User: The target is a bacterial DUF2185 domain-containing protein.

Target sequence: MKFPFEDAPNMATITCCHVIDREKPILYVSHDADDGMWQFLCGEVHELEDGKIVSLYKIFDMDNTVGALYKMPCGYCAERAAVTEGWTIRKK

Starting nanobody sequence: QLQLVESGGGLVQAGGSMRLSCAASGTVIIMRVGWHRQAPGKQRELVAKINLYSSSYDDSVKGRFTISRDNTKNTVYLQMNSLKVEDTAVYYCAATWLGRWEYSVWGQGTQVTVSS

Co-folded model of the target and the binder:
Amino acid sequence: MKFPFEDAPNMATITCCHVIDREKPILYVSHDADDGMWQFLCGEVHELEDGKIVSLYKIFDMDNTVGALYKMPCGYCAERAAVTEGWTIRKK
Amino acid sequence: QLQLVESGGGLVQAGGSMRLSCAASGTVIIMRVGWHRQAPGKQRELVAKINLYSSSYDDSVKGRFTISRDNTKNTVYLQMNSLKVEDTAVYYCAATWLGRWEYSVWGQGTQVTVSS
């Protein structure tokens, strides 16, 4: 399993506590235009308290299926209904 | 419940300096923070913002104001130098969550008054 992102593996990313605590799968990914940040979130409605910072490598290690999005440009997001489904990519 | 508390405002003479603080309650890491200001009779305007990688400033404050973050204290600062009477306003910090469900949390504001 190879890390496919051009971003450094130790790049900080945003996720939610539900993903980090392994309670919910990653169902939403954003590559933000404003700052180049990657976000990896579950499907829940979130409060700011839910936000966590982790390395990009840690996210990939937890769920390597996000690696399919390695070419998704800034300003785009991706959603899926379940881990077993493909990503639907859209411009934000 | 997340709360943002601004502090450090007050009265200062023109040409002086002041540092504002925006402290977040709890253990929340505030990643995206903006300082805004609202002078009487004017719309609230963004003055400075900071994210994980960079900061940016409104042209009216470039070279005079500096935004910074101390993650160990969960606090964002606005250092204001070479203050002008035009800088008089209520200053607000706001933290934003821009993922799938955008949220903004605002502080209650701190008054900055610059006298000539």
């Amino acid at each position: 399993m190879k890390f496919p992102f051009e971003d450094a593996p130790n790049m900080a990313t945003i996720t939610c506590c539900h993903v980090i605590d392994r309670e919910k799968p990653i169902l939403y990914v954003s590559h933000d235009a404003d700052d180049g940040m990657w976000q990896f979130l579950c499907g829940e409605v979130h409060e700011l308290e839910d936000g966590k910072i982790v390395s990009l490598y840690k996210i990939f290690d937890m769920d390597n299926t996000v690696g399919a999005l390695y070419k998704m440009p800034c300003g785009y997001c991706a959603e899926r209904a379940a881990v077993t489904e493909g990503w639907t990519i859209r411009k934000k | 419940q997340l709360q943002l508390v601004e502090s450090g405002g007050g009265l200062v003479q023109a040409g002086g300096s002041m540092r504002l603080s925006c402290a977040a309650s709890g253990t929340v890491i505030i990643m995206r923070v903006g300082w805004h200001r609202q002078a009487p009779g004017k719309q609230r305007e963004l003055v400075a913002k900071i994210n994980l990688y960079s900061s940016s400033y409104d042209d009216s404050v470039k070279g005079r104001f500096t935004i910074s973050r101390d993650n160990t204290k969960n606090t964002v600062y606005l250092q204001m130098n070479s203050l002008k009477v035009e800088d008089t306003a209520v200053y607000y910090c706001a933290a934003t969550w821009l993922g799938r469900w955008e949220y903004s949390v605002w502080g209650q504001g701190t008054q900055v008054t610059v006298s000539s």

Expert: All structures and binding outcomes here are predictions, with no experimental measurements behind them.

User: With the starting nanobody as the template, and each chain numbered sequentially, what does Ile29Tyr do in CDR1?

Expert: The design ranks about level with the template. Tyrosine rests against the target's Ile53, just as isoleucine does. Nearby, the binder's Ile30 picks up target Leu48, Gly51 and Ile53, while its Val28 and Met31 lose their contacts. The loop seems to redistribute its packing for no net gain, and the template keeps Ile29.

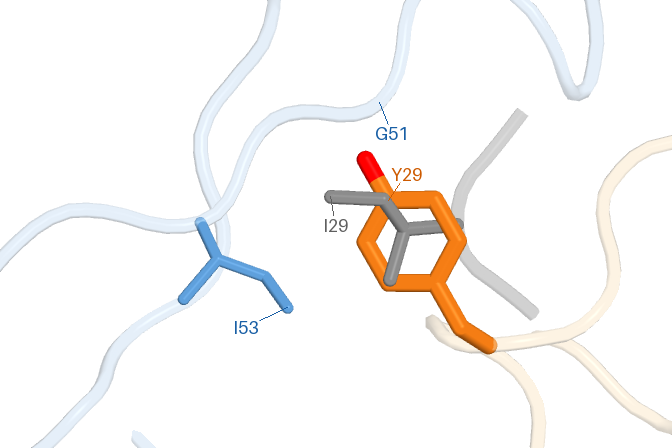
Ile29Tyr with target Gly51 and Ile53, showing the old side chain in gray, the new one in orange and target residues in blue. Dashes in these pictures mark polar contacts in a single prediction; the text goes by what most predictions agree on, which may be fewer bonds.

User: What about Arg100Phe in CDR3?

Expert: This mutation is expected to hurt. The template's Arg100 lies against target Tyr28 and forms a salt bridge with target Glu79. Phenylalanine could offer packing but has no charge to pair with the glutamate, which may be the cost. The mutant complex cannot be modelled with confidence, so its contacts are unknown.

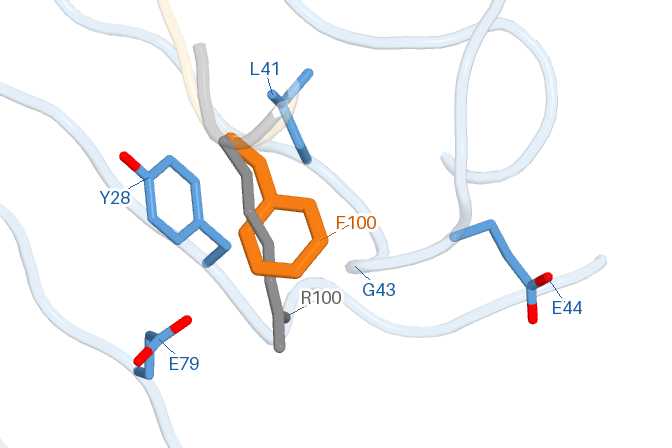
Arg100Phe, with target residues including Tyr28, Leu41 and Glu79.

User: How does Leu52Pro fare in CDR2?

Expert: It ranks lower than the template. The binder's Leu52 covers a nonpolar patch formed by target Ala12 and Met37, and with proline no reliable binding arrangement emerges. Proline has less reach and restricts the backbone, so it plausibly disturbs both the packing and the shape of the loop.

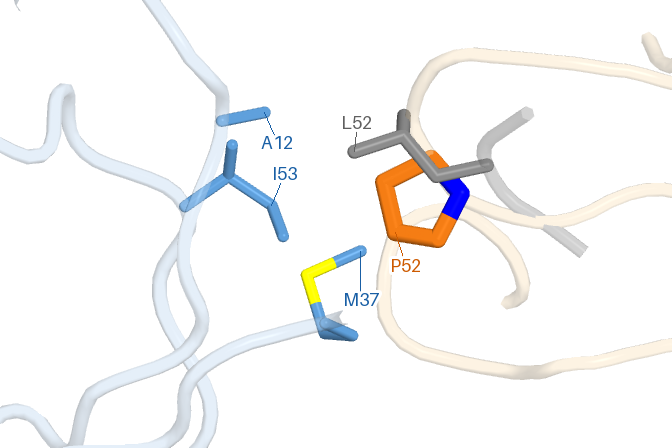
Leu52Pro beside target Ala12, Met37 and Ile53.

User: And Val28Lys in CDR1?

Expert: The design is expected to be a weaker binder. The template's Val28 touches target Glu49, so a positive charge might look attractive there. However, the lysine variant has no dependable placement on the target, and the contacts leave the loss unexplained. Valine stays.

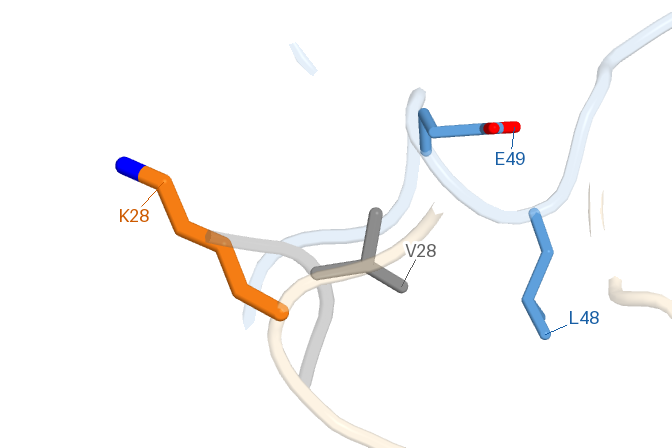
Val28Lys near target Leu48 and Glu49.

User: What happens with Lys49His in CDR2?

Expert: It is inferior by the score. Lys49 of the binder makes a salt bridge with target Asp34, whereas the histidine complex is too uncertain to describe. Histidine is shorter and mostly uncharged at neutral pH, so it probably cannot stand in as a partner for that carboxylate.

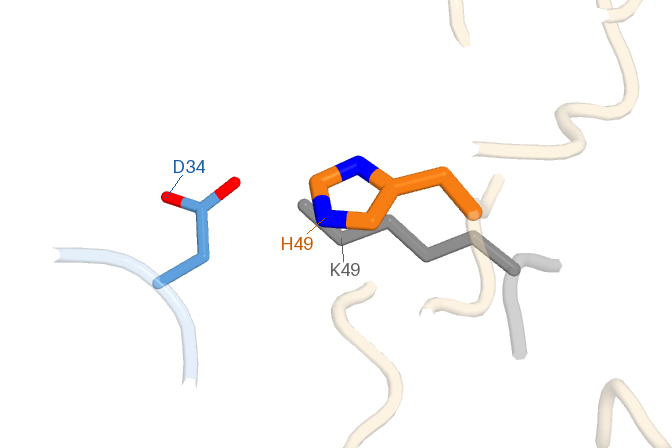
Lys49His next to target Asp34.

User: What does Arg32Lys do in CDR1?

Expert: The ranking hardly moves. The binder's Arg32 pairs with target Asp32 and Asp35, and lysine keeps those salt bridges while adding target Asp34. Meanwhile, binder Lys49 loses its own bridge to Asp34, and binder Trp97 leaves target Leu41. Either positive side chain appears to suit this acidic cluster, and the template retains arginine.

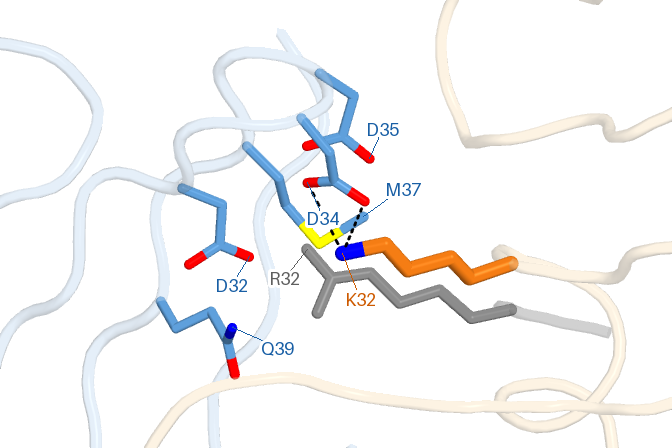
Arg32Lys among target Asp32, Asp34, Asp35, Met37 and Gln39.

User: How about Tyr103Gly in CDR3?

Expert: It is expected neither to help nor to hurt. The binder's Tyr103 hydrogen-bonds to the backbone of target His46, while glycine makes no lasting contact. The nanobody shifts, losing some packing through its Leu2, Val28 and Met31 but gaining some through its Ile30 and Arg32. These changes may offset one another, and the template is unchanged.

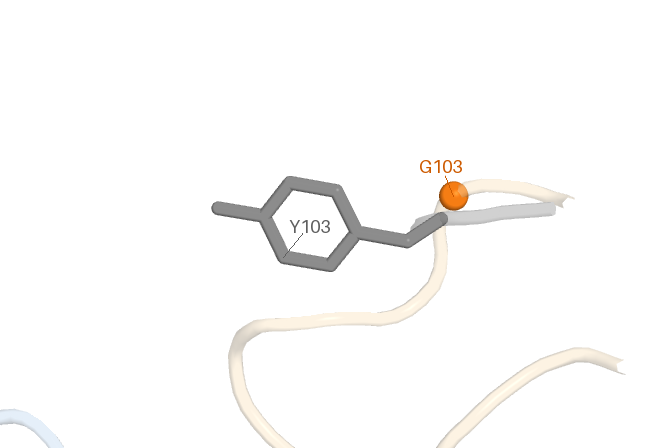
Tyr103Gly, with the old binder superimposed on the new pose.

User: What comes of Tyr53Leu in CDR2?

Expert: This design ranks higher and becomes the template. Tyrosine touches target Met11 and Met37 and hydrogen-bonds to the backbone of target Ala12. Leucine instead sits against target Asp35 and Met37, and the nanobody settles differently. Its Ile30 gains target Leu48 and Gly51, its Met31 moves from target Ile14 and Ile53 to Leu48, and its Val28 leaves target Glu49. The smaller side chain may allow a better overall fit, even at the price of a hydrogen bond.

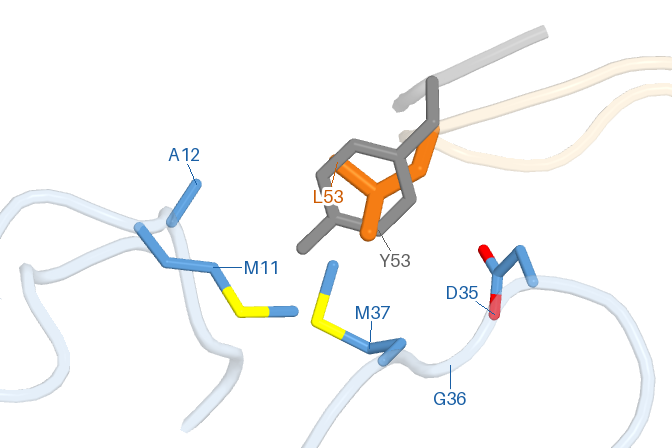
Tyr53Leu with target Met11, Ala12, Asp35, Gly36 and Met37.

User: What if that leucine is changed in turn, with Leu53Ile?

Expert: The isoleucine design is inferior by the score. Both side chains contact target Asp35 and Met37, and binder Asn51 even gains a hydrogen bond to Asp35, so the contacts do not account for the drop. Branching close to the backbone may suit this loop less well. Leu53 is kept.

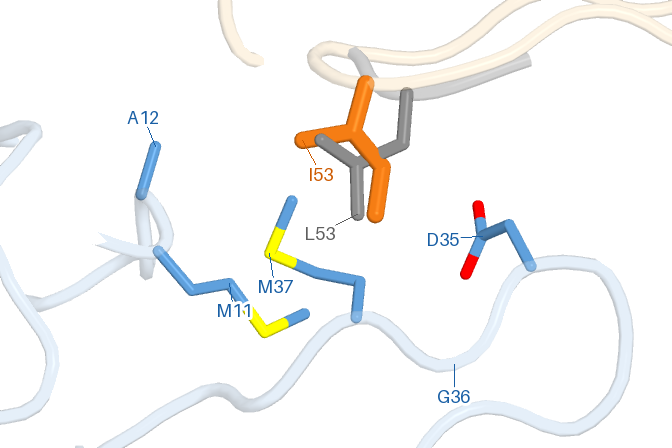
Leu53Ile alongside target residues including Met11, Asp35 and Met37.

User: And Leu52Trp, next door in CDR2?

Expert: A weaker binder is expected. In the current template, Leu52 nestles against the target's Met37 and Ile53, but tryptophan yields no trustworthy model of the complex. Its ring may be too bulky for the space. Taken with the proline result, this suggests that the site needs leucine's size and shape as well as nonpolar character.

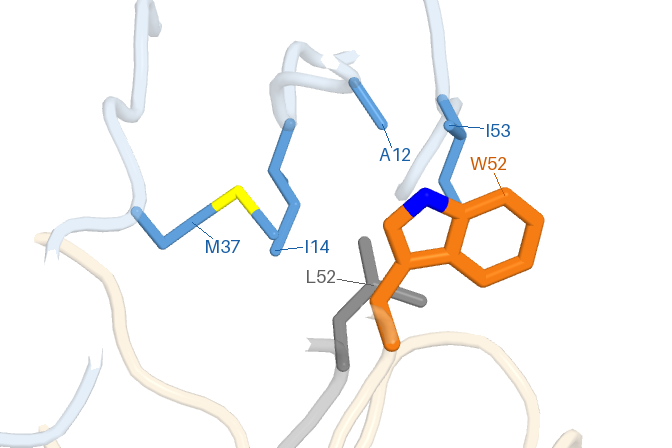
Leu52Trp with target Ala12, Ile14, Met37 and Ile53.

User: How does Trp97Ile in CDR3 compare?

Expert: It ranks lower. The template's Trp97 leans on target Leu48, whereas isoleucine finds no consistent partner. The nanobody moves, and its Leu98 comes away from target Leu41, His46 and Gly51. New contacts from binder Asn51 and Arg100 apparently fail to compensate. The large ring may help hold this part of CDR3 in place.

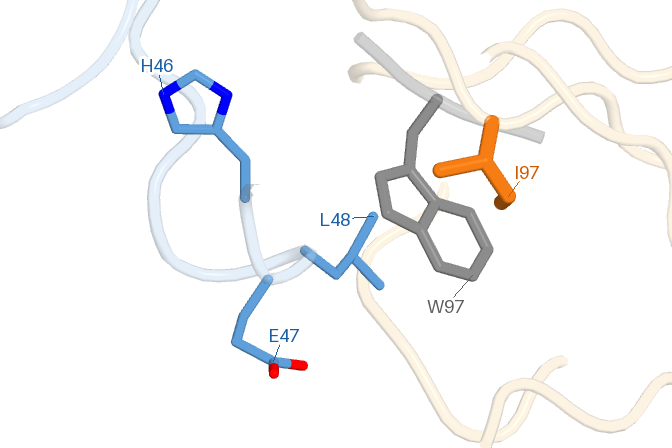
Trp97Ile near target His46, Glu47 and Leu48.

User: What is the effect of Trp101Glu in CDR3?

Expert: The mutation is expected to help, and it joins Leu53 in the template. Tryptophan lies along target Lys92, and glutamate preserves that contact while adding a salt bridge to target Arg90. Binder Trp97 also gains a hydrogen bond to the backbone of target His46, and binder Leu98 reaches target Asp50. An acidic side chain probably complements this basic patch better than an aromatic ring does.

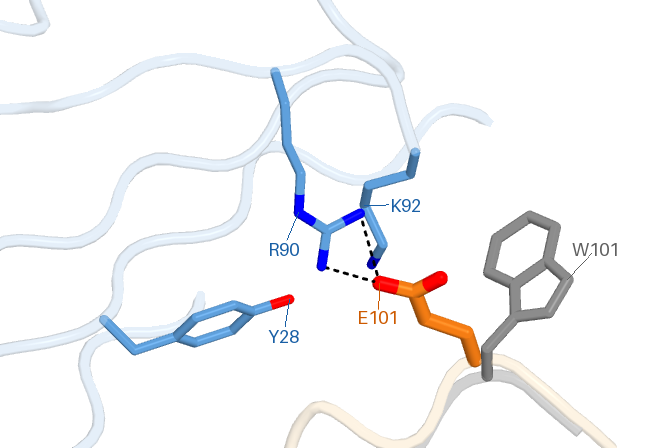
Trp101Glu with target Tyr28, Arg90 and Lys92.

User: What about Asn51Thr in CDR2?

Expert: This design is far superior by the score, so the template now carries Thr51 along with Leu53 and Glu101. Asparagine only rests against target Asp35, while threonine both touches it and hydrogen-bonds to it. Binder Arg32 also gains a salt bridge with target Asp34. A compact hydroxyl-bearing side chain seems to fit well beside this acidic loop. The hydrogen bond may not be the whole explanation, since Asn51 also bonds to Asp35 in the lower-ranking Leu53Ile and Trp97Ile designs.

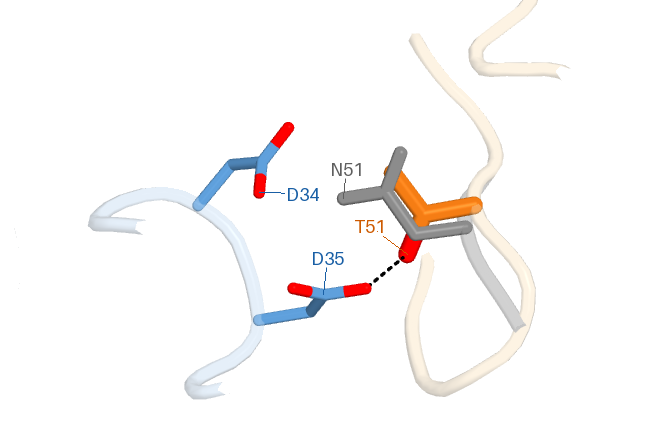
Asn51Thr beside target Asp34 and Asp35.

User: How does Leu53Pro fare in the same loop?

Expert: It ranks far lower than the template. Binder Leu53 packs against target Asp35 and Met37, and the proline variant cannot be placed on the target with any certainty. Proline removes a backbone NH and constrains the loop, so it could disrupt the neighbouring Thr51 and Leu52 as well as giving up leucine's own packing.

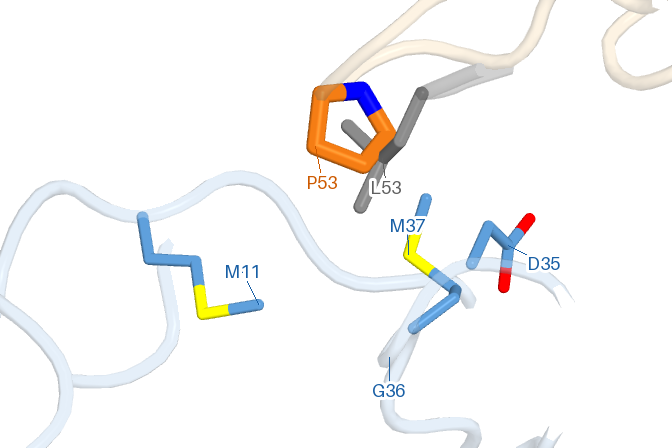
Leu53Pro with target Met11, Asp35, Gly36 and Met37.

User: And Trp97Met in CDR3?

Expert: That design is expected to be a much weaker binder. Trp97 now both contacts target Leu48 and hydrogen-bonds to the backbone of target His46, while methionine touches only target Glu47. Binder Arg100 loses its own bond to the His46 backbone, and binder Glu101 switches its salt bridge from target Arg90 to Lys92. Like isoleucine, methionine lacks a broad ring and a side-chain hydrogen-bond donor, which may be why neither can replace tryptophan.

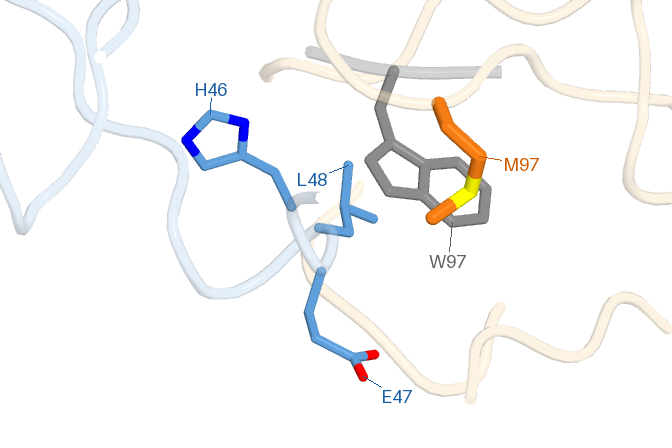
Trp97Met alongside target His46, Glu47 and Leu48.

User: What does Tyr103Lys do in CDR3?

Expert: It is expected to hurt. In this template, neither tyrosine nor lysine stays in touch with the target, so the effect looks indirect. The binder's Leu2 and Leu98 lose target Leu48, and its Trp97 loses the bond to target His46, although its Leu98 and Arg100 gain other partners. Glycine is tolerated here in the starting template, so the cost may be specific to lysine or to the current binding arrangement. Tyr103 remains.

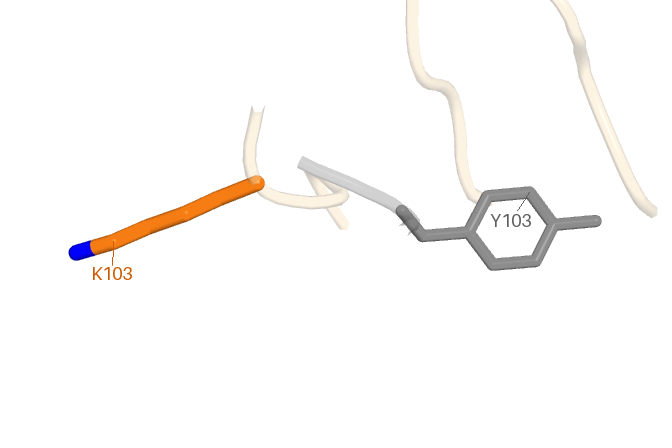
Tyr103Lys, with the old binder overlaid on the new pose.

User: How about Leu98Trp, also in CDR3?

Expert: By the score, it is inferior to the template. Leucine contacts target His46, Leu48, Asp50 and Gly51. Tryptophan keeps these, adds target Ile14 and Leu41, and hydrogen-bonds to the Leu48 backbone. Some packing is gained elsewhere too, but binder Leu2 and Ile30 lose target Leu48, and binder Lys49 no longer packs against target Asp34. The larger ring may make its contacts at the expense of the surrounding fit, so leucine stays.

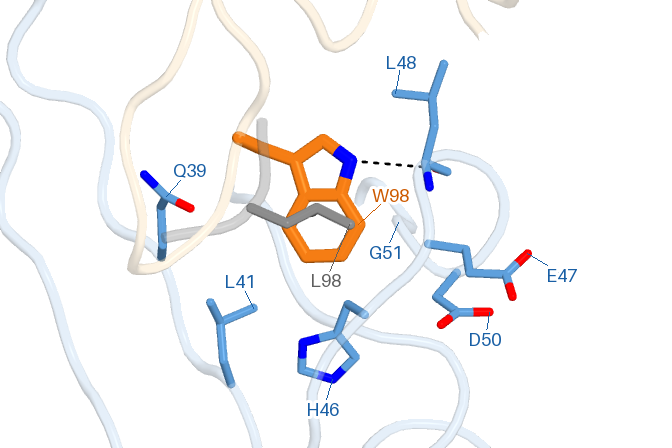
Leu98Trp among target residues including Leu41, His46, Leu48, Asp50 and Gly51.

User: What happens with Thr51Lys in CDR2?

Expert: The design ranks much lower. Threonine's hydrogen bond to target Asp35 gives way to salt bridges with target Asp32, Asp34 and Asp35, plus packing against Asp34 and Asp35. Those contacts look favorable and do not explain the result. One possibility is that a long, charged side chain is costly to bury where the binder's Arg32 and Lys49 already engage the acidic cluster.

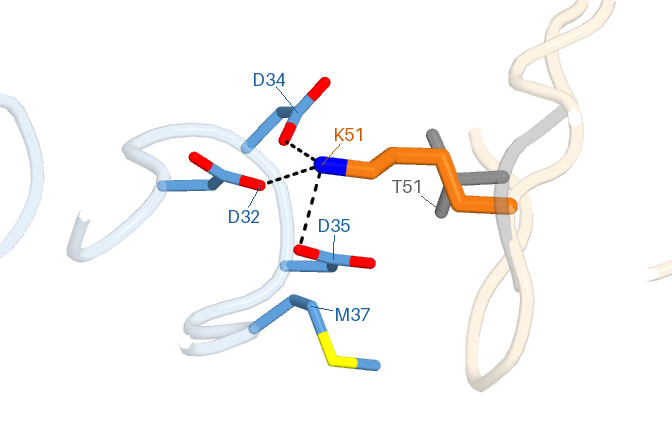
Thr51Lys with target Asp32, Asp34, Asp35 and Met37.

User: Which design is the best overall?

Expert: It is the template carrying Asn51Thr/Tyr53Leu/Trp101Glu. It ranks far higher than the starting nanobody, and its interface is predicted with confidence.

Its sequence is: QLQLVESGGGLVQAGGSMRLSCAASGTVIIMRVGWHRQAPGKQRELVAKITLLSSSYDDSVKGRFTISRDNTKNTVYLQMNSLKVEDTAVYYCAATWLGREEYSVWGQGTQVTVSS

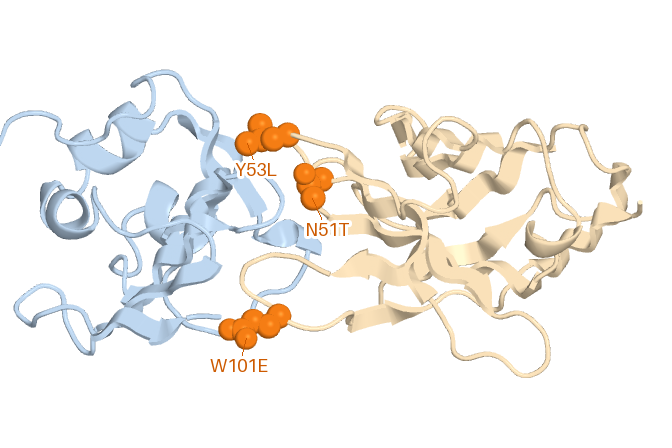
The whole final complex, with the target in pale blue, the binder in pale orange and the Asn51Thr/Tyr53Leu/Trp101Glu side chains as orange spheres.

User: What does this target want from a binder?

Expert: Around the target's acidic Asp32, Asp34 and Asp35, the predictions favor arginine or lysine at binder position 32, lysine at 49 and a small hydrogen-bonding threonine at 51. Beside them, leucines at binder positions 52 and 53 cover target Met37.

The target's stretch from His46 to Ile53 is met largely by nonpolar side chains, namely the binder's Leu2, Ile29, Ile30, Met31, Trp97 and Leu98. Tryptophan is preferred at 97, where it both packs and donates a hydrogen bond, and leucine at 98. Further along CDR3, the predictions favor matched charges, with binder Arg100 facing target Glu47 and binder Glu101 facing target Arg90.

In the binder, they disfavor proline at 52 or 53, isoleucine at 53, tryptophan at 52 or 98, and giving up the ring at 97 or the charge at 49 or 100. They also disfavor lysine at 28, 103 and especially 51, where a compact, neutral threonine is preferred even to extra salt bridges.